User: How can a nanobody grip a site that mixes exposed strand backbone, greasy helical side chains and scattered charges? The target is TFB5, a subunit of transcription and DNA repair factor IIH, from Heterotrichida.

Target: MVKKSEGIFICCDEPIKQYLRYLDQNHKFIIRDLGEGQLFIRQDAIKSVKEWVEEYLDQQTFRKPESANNFTN

Starting nanobody: QVQLVESGGGSVQAGGSLRLSCAASGSIDSNYAMGWFRQAPGKEREGVAALRLRDGSTYYANSVKGRFTVSLDNAKNTVYLQMNSLKPEDTALYYCAAGGPIGSRGSLVFEYQYWGQGTQVTVSA

Modelled complex:
């Protein structure tokens, strides 16, 4: 039996972290805020985070091939 | 499988400097991020610095920005953390971590899949 949620450590820049924290208000997937650009999230949230990051990119109007770096701020 | 080995920890007085190394064995994808975390006794593990291997982009915790520098020696698969102006609050077990991006579009979010055993840094007042 799993006694508590399994978690994943992730790294991102601060604007993406703030976007994910905003989504966390409703979706409750962040287990712990680890400081600047670092989060500990539920393992079952990985697919959702992938989708939300893609939505973030679409909102920023930057469209790049998958092989390109794409940090904006 | 990637193995990470930290080195360079030790004791130093406040105001001093240390340089941590994290050597990665095995194949490291250029799409990976490598980073440093730390954990003091009785506290939560926190992020310190990270580096994206493809372009060398760096990220820092505000508490260390301006004092710590993360860098990469790509030929040796080794990431360094140069720690200057150390404070007693920097005392912790420092971990190296590495992992790849979440998703297929750009490398904006990275999952740390591999972890070292940690190296102790102790800063005396």
């Amino acid at each position: 039996m799993v006694k508590k949620s399994e978690g994943i450590f992730i790294c991102c820049d601060e604007p993406i972290k703030q976007y994910l924290r905003y989504l966390d208000q409703n979706h409750k997937f962040i287990i712990r805020d680890l400081g600047e650009g670092q989060l500990f999230i539920r393992q079952d949230a990985i697919k959702s985070v992938k989708e939300w990051v893609e939505e973030y990119l679409d909102q920023q109007t930057f469209r790049k091939p998958e092989s390109a770096n794409n940090f904006t701020n | 499988q990637v193995q990470l080995v930290e080195s360079g920890g030790g004791s130093v007085q406040a105001g001093g400097s240390l340089r941590l190394s994290c050597a990665a064995s095995g194949s490291i994808d250029s799409n990976y991020a490598m980073g440093w975390f730390r954990q003091a006794p009785g506290k939560e593990r926190e992020g310190v610095a990270a580096l994206r291997l493809r372009d060398g982009s760096t990220y820092y915790a505000n508490s260390v920005k301006g004092r710590f520098t993360v860098s990469l020696d790509n030929a040796k698969n080794t990431v360094y953390l140069q720690m200057n102006s150390l404070k007693p609050e920097d005392t912790a077990l420092y971990y190296c971590a590495a992992g790849g991006p979440i998703g297929s579009r750009g490398s904006l979010v990275f999952e740390y899949q591999y972890w070292g055993q940690g190296t102790q840094v102790t800063v005396s007042a």

Reply: It must pair hydrogen bonds while covering nonpolar surface. Initially, its CDR3 loop pairs with the backbone of target Phe9 and Cys11 and reaches the neighboring helices. Every structure and outcome here is computed, and nothing is measured. Numbering runs sequentially along each chain, without an antibody scheme. Edited residues are always the binder's, and their partners the target's.

User: In CDR3, Glu111 rests against Ile8. What does Glu111 to Ala do?

Reply: The mutant ranks about level, so the starting design remains the working design. Alanine only grazes the strand, suggesting the carboxylate adds little.

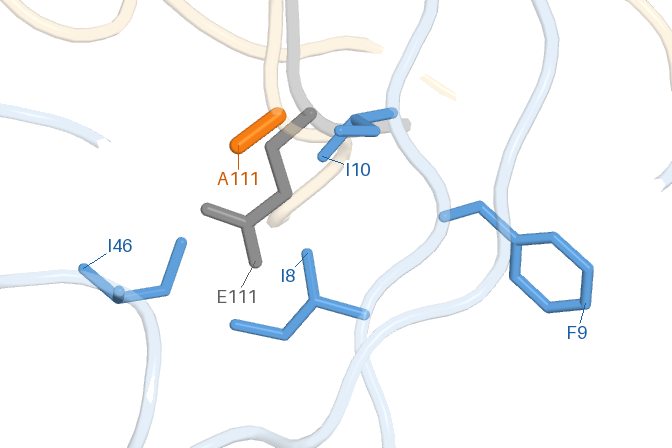
Glu111 to Ala near Ile8, Phe9 and Ile46, with old side chains gray, new ones orange and target residues blue. Only one of the repeated predictions is pictured each time, with dashes for its possible hydrogen bonds; a bond that most other predictions lack is treated as absent in the text.

User: Arg54, in CDR2, has no steady partner. What about Arg54 to Leu?

Reply: Predicted binding is essentially unchanged, and the edit is dropped. Leucine finds no partner either.

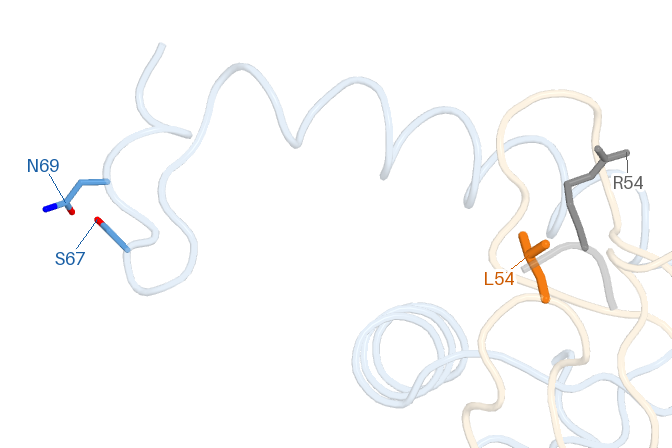
Arg54 to Leu, with target Ser67 and Asn69.

User: Consider Ile102 to Thr, Ser104 to Ala and Leu108 to Trp. Ile102 touches Ile46 and Lys50, Ser104 grazes Glu54, and Leu108 meets Ile16 and Leu57.

Reply: The mutant ranks worse, with no reliable placement on the target. Lost nonpolar packing or tryptophan's bulk could be responsible.

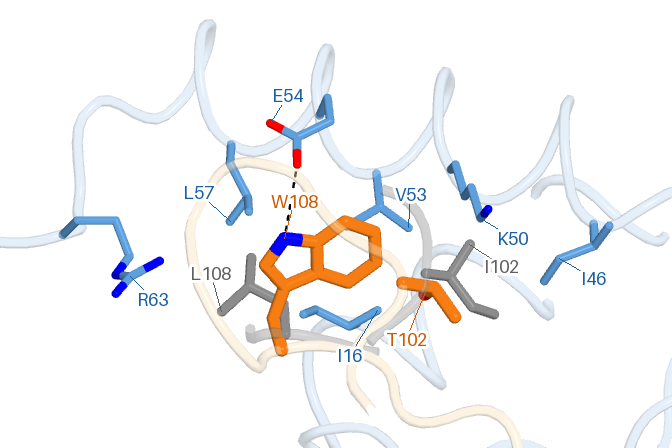
Leu108 to Trp and Ile102 to Thr near Ile16, Ile46, Lys50 and Leu57.

User: And Glu111 to Tyr, beside Ile8?

Reply: This is expected to reduce affinity. The ring reaches Ile46 as well, but the binder shifts, perhaps to accommodate it.

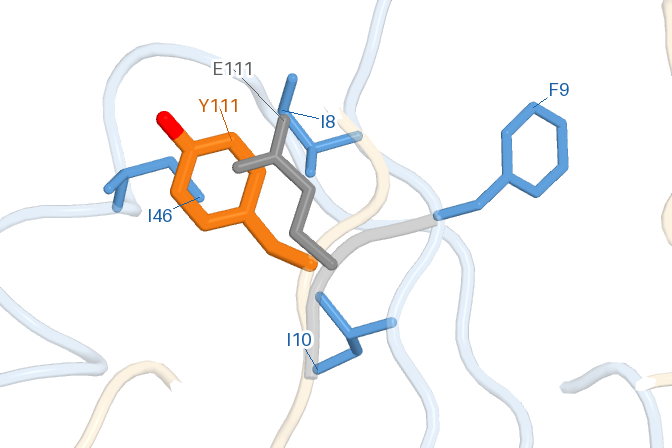
Glu111 to Tyr near Ile8 and Ile46.

User: Gly103 only brushes Lys50. What about Gly103 to Thr?

Reply: It is predicted to improve binding and becomes the working design. Threonine lies against Lys50, Val53 and Glu54, probably filling vacant space along the helix. Binder Arg105 also gains a hydrogen bond to Glu54's backbone.

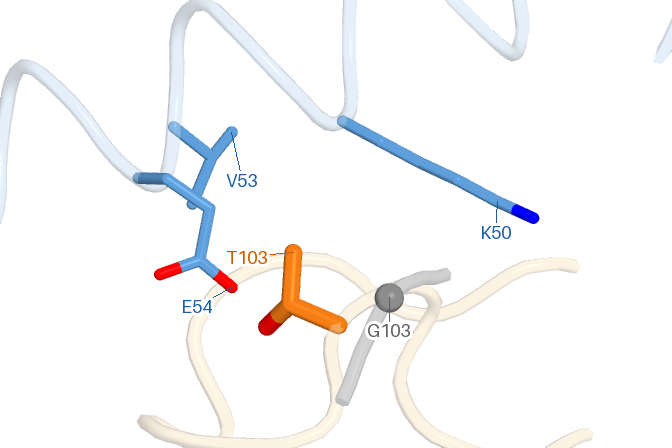
Gly103 to Thr beside Lys50, Val53 and Glu54.

User: Take Ile102 to Pro, Thr103 to Val, Val109 to Leu and Phe110 to Thr. The first two sit on the helix around Lys50, Val109 touches Ile10 and Val53, and Phe110 pairs with Cys11.

Reply: The mutant ranks far worse, and its docking is uncertain. Proline may distort the loop, but no edit is isolated.

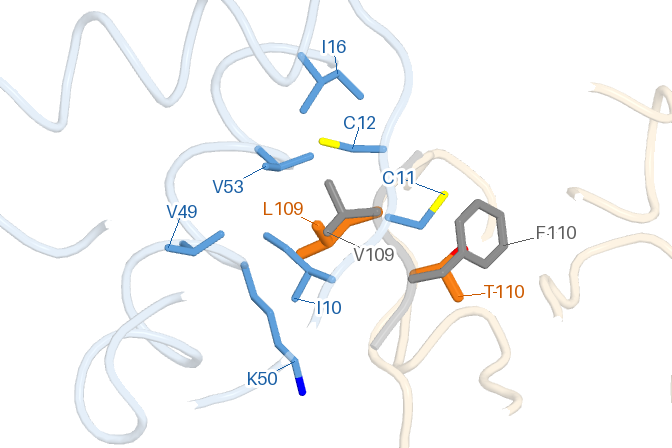
Val109 to Leu and Phe110 to Thr near Ile10, Cys11 and Val53.

User: What of Gly106 to Met with Tyr112 to Leu? Gly106 skims Leu57, while Tyr112 covers Phe9, Ile10 and Cys11 and hydrogen-bonds to Gln38.

Reply: A large drop in affinity is expected. Methionine meets Leu57, but leucine keeps only the backbone pairing and packing with Phe9. Losing the ring's reach is a plausible cause, as is losing glycine's flexibility.

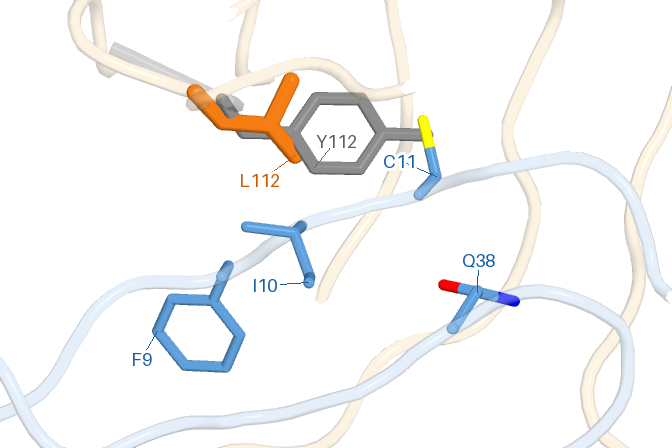
Tyr112 to Leu near Phe9, Ile10, Cys11 and Gln38.

User: Suppose Ala33 to Ser, at a CDR1 position without steady contact, joins Glu111 to Ile and Tyr112 to Lys along the strand.

Reply: That is predicted to impair binding severely, leaving no dependable arrangement. Lysine may be a poor cover for target Phe9.

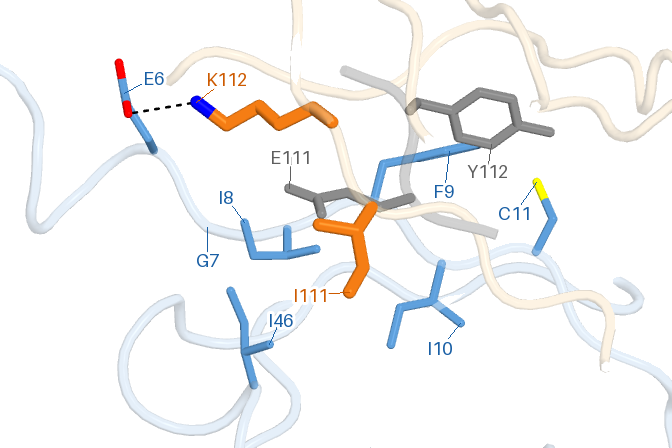
Tyr112 to Lys and Glu111 to Ile near Ile8 and Phe9.

User: Leu108 now touches Ile16, Val53, Tyr56 and Leu57. How does Leu108 to Phe fare?

Reply: It ranks worse. Phenylalanine keeps Ile16 and Leu57 but loses the others, so a flat ring seems to fit this hollow less well.

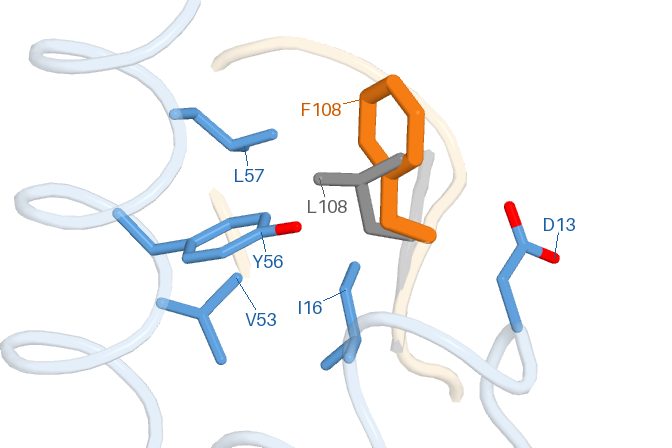
Leu108 to Phe near Ile16, Val53, Tyr56 and Leu57.

User: What about Tyr59 to Arg, Leu108 to Tyr and Val109 to Pro? Tyr59, in CDR2, touches Cys11 and Glu36, Leu108 fills that hollow, and Val109 meets Ile10 and Val53.

Reply: Together they are expected to enhance affinity, and all enter the working design. Arg59 hydrogen-bonds to Cys12's backbone and touches Asp13. Tyr108 lies over Cys11, Cys12 and Asp13, while Pro109 covers Ile16 and Val53. Binder Ser104 gains hydrogen bonds to Glu54. Proline may take over leucine's packing and free the ring to lie elsewhere, though the credit cannot be divided.

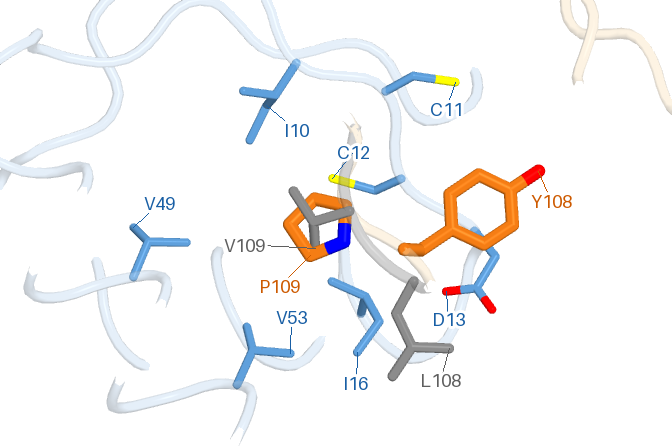
Leu108 to Tyr and Val109 to Pro near Cys12, Asp13, Ile16 and Val53.

User: Consider Ile102 to Val, Tyr108 to His and Phe110 to Tyr. Ile102 touches Ile10, Ile46 and Lys50, Tyr108 spans Cys11 to Asp13, and Phe110 pairs with Cys11.

Reply: The mutant ranks much worse and has no trustworthy placement. Smaller side chains at 102 and 108 may leave gaps.

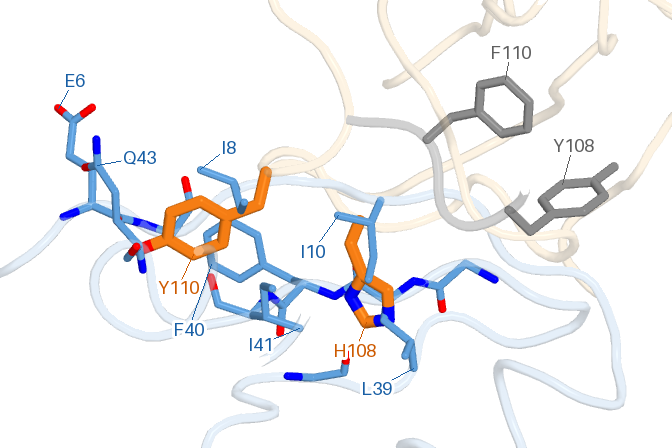
Phe110 to Tyr and Tyr108 to His, overlaid on the earlier design's pose, with Ile8, Ile10 and Gln38.

User: And Arg59 to Leu, Tyr108 to Met and Glu111 to Leu? These residues contact Cys12's backbone, Cys11 to Asp13, and Ile8, respectively.

Reply: Sharply reduced affinity is expected, with the complex poorly defined. Leucine cannot supply arginine's side-chain hydrogen bond, which may contribute.

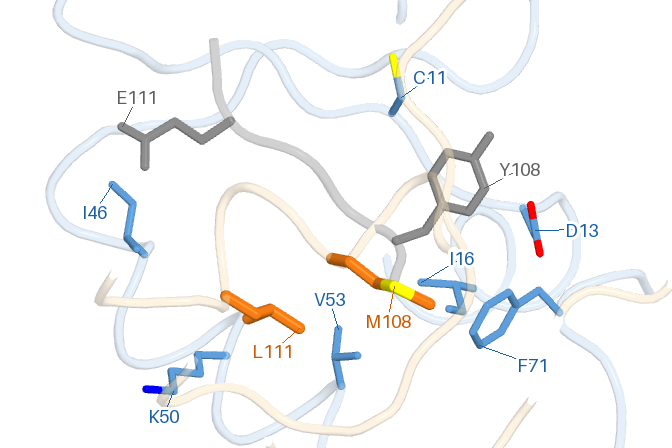
Tyr108 to Met and Glu111 to Leu, with Cys11, Asp13 and Ile46.

User: Take Ala50 to Ile, Arg105 to Ser, Tyr108 to Phe and Tyr112 to Leu. Ala50 grazes Cys11, Arg105 forms a salt bridge with Asp58, and the tyrosines span Phe9 to Asp13.

Reply: The mutant ranks far worse. Ile50 meets Cys11 and Phe108 keeps tyrosine's partners, but Ser105 loses the salt bridge and Leu112 touches only Phe9. Those losses probably outweigh the added packing.

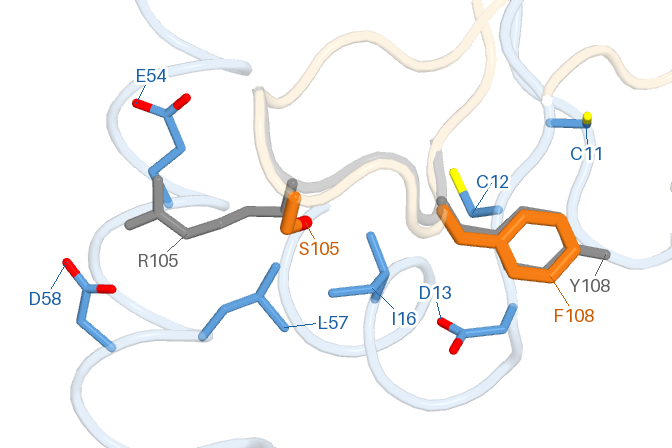
Tyr108 to Phe and Arg105 to Ser near Asp13, Leu57 and Asp58.

User: What about Thr103 to Ser with Arg105 to Val? Threonine touches Val53 and Glu54, and arginine meets Glu54, Leu57 and Asp58.

Reply: The pair is predicted to impair binding greatly, and no convincing complex emerges. Removing a methyl group and a positive charge probably loosens the hold on this helix.

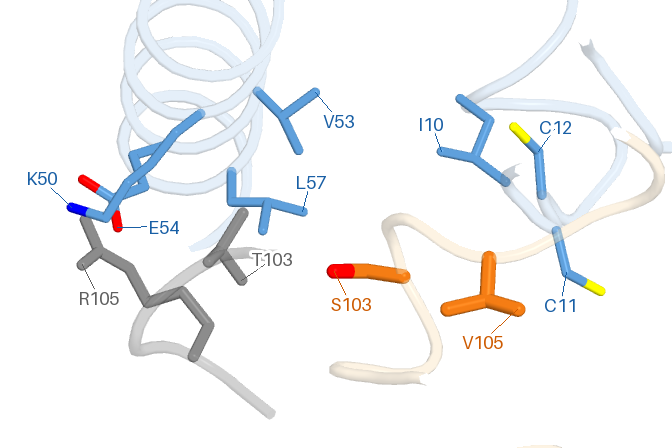
Arg105 to Val and Thr103 to Ser, overlaid on the earlier design's pose, with Val53, Glu54 and Leu57.

User: Phe110 pairs with Cys11, and Glu111 touches Ile8. What do Phe110 to Tyr and Glu111 to Ala do?

Reply: They are predicted to improve binding, and the working design takes both. Their partners stay the same, so contacts do not explain the gain. Tyr110 is evidently tolerated in this setting.

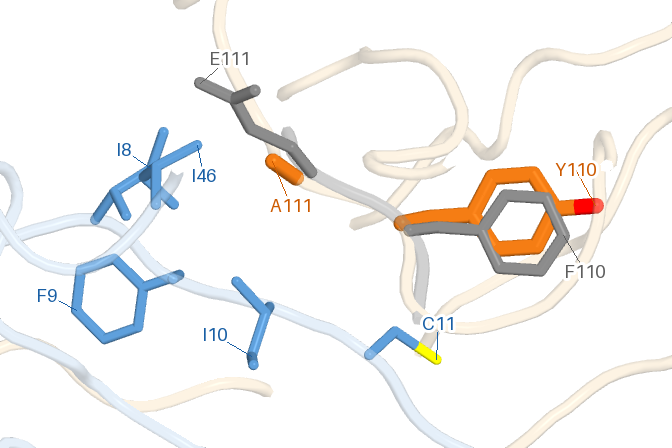
Glu111 to Ala and Phe110 to Tyr near Ile8 and Cys11.

User: Consider Gly99 to Ala, Gly100 to Ala, Ser107 to Gly and Gln113 to Lys. The glycines lack steady partners, Ser107 brushes Leu57, and Gln113 brushes Ile8.

Reply: This mutant ranks better and becomes the working design. None of the new residues holds a steady contact, so the benefit may come from loop shape or stiffness.

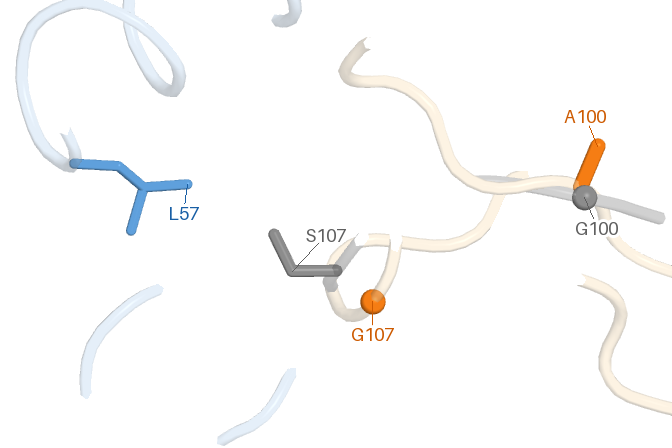
Ser107 to Gly and Gly100 to Ala, with Leu57.

User: And Tyr108 to Trp, Tyr110 to His and Ala111 to Gly, which line the target from Ile8 to Asp13?

Reply: Much lower affinity is expected, and the placement is unreliable. Tryptophan may crowd the site, or glycine may loosen the paired strand.

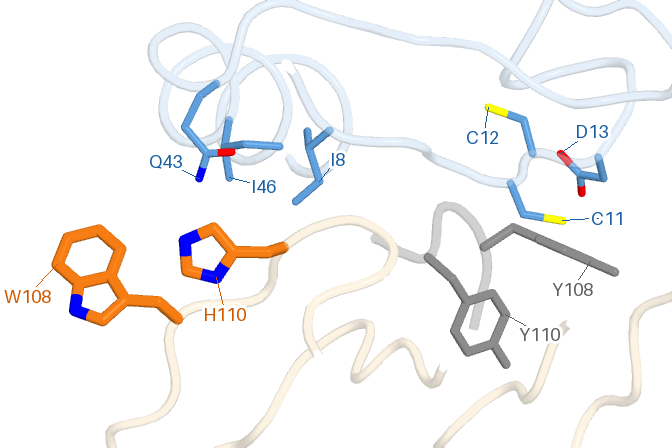
Tyr108 to Trp and Tyr110 to His, overlaid on the earlier design's pose, with Cys11, Cys12 and Asp13.

User: What of Arg59 to Ile, Thr103 to Ile, Ser104 to Ala and Tyr112 to Asn? Arg59 bonds to Cys12, Thr103 touches Val53 and Glu54, Ser104 bonds to Glu54, and Tyr112 covers Phe9.

Reply: The mutant ranks far worse. Ile103 keeps its partners and Asn112 adds a bond to Phe9's backbone, but the side-chain hydrogen bonds from 59 and 104 vanish. Their loss, or the ring's, may be responsible.

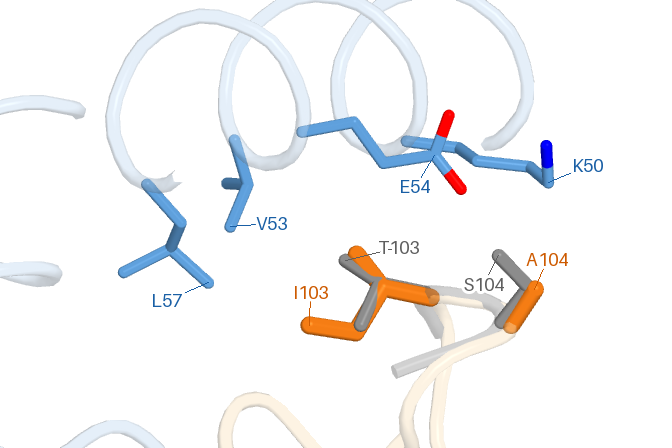
Thr103 to Ile and Ser104 to Ala near Val53 and Glu54.

User: Which design is best overall, and what does this target want?

Reply: The working design that gained Ala99, Ala100, Gly107 and Lys113 is best, ranking far better than the start with a confidently predicted interface.

Its sequence: QVQLVESGGGSVQAGGSLRLSCAASGSIDSNYAMGWFRQAPGKEREGVAALRLRDGSTRYANSVKGRFTVSLDNAKNTVYLQMNSLKPEDTALYYCAAAAPITSRGGYPYAYKYWGQGTQVTVSA

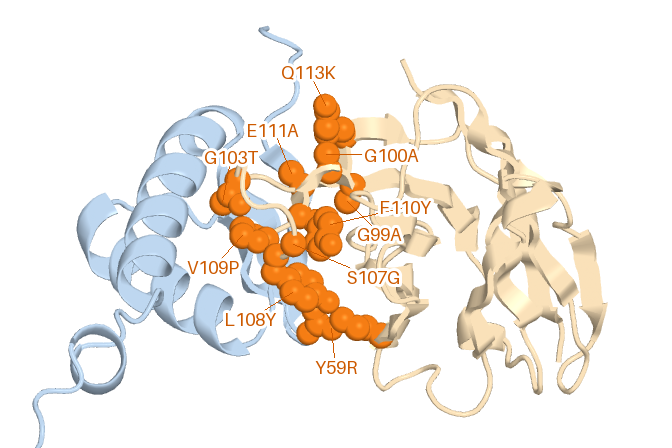
The final complex, with the target pale blue, the binder pale orange and side chains that differ from the start as orange spheres.

The predictions favor backbone pairing from binder Tyr110 and Tyr112 to target Cys11 and Phe9, with a small residue at 111. Binder Phe37, Arg45 and Trp115 surround target Phe9, and binder Glu44 pairs with target Arg32.

Along the target's helices, they favor nonpolar Ile102 and Pro109, compact Thr103, a Ser104 hydroxyl for Glu54 and a positive Arg105 for Asp58. Around target Cys12, they favor Arg59 and Tyr108, which arrive together with Pro109.

They disfavor tyrosine at 111 and, in the Val109 background, phenylalanine at 108. Replacing Tyr112 or Arg105, or making 59 nonpolar, also looks risky, although that evidence comes only from combined edits.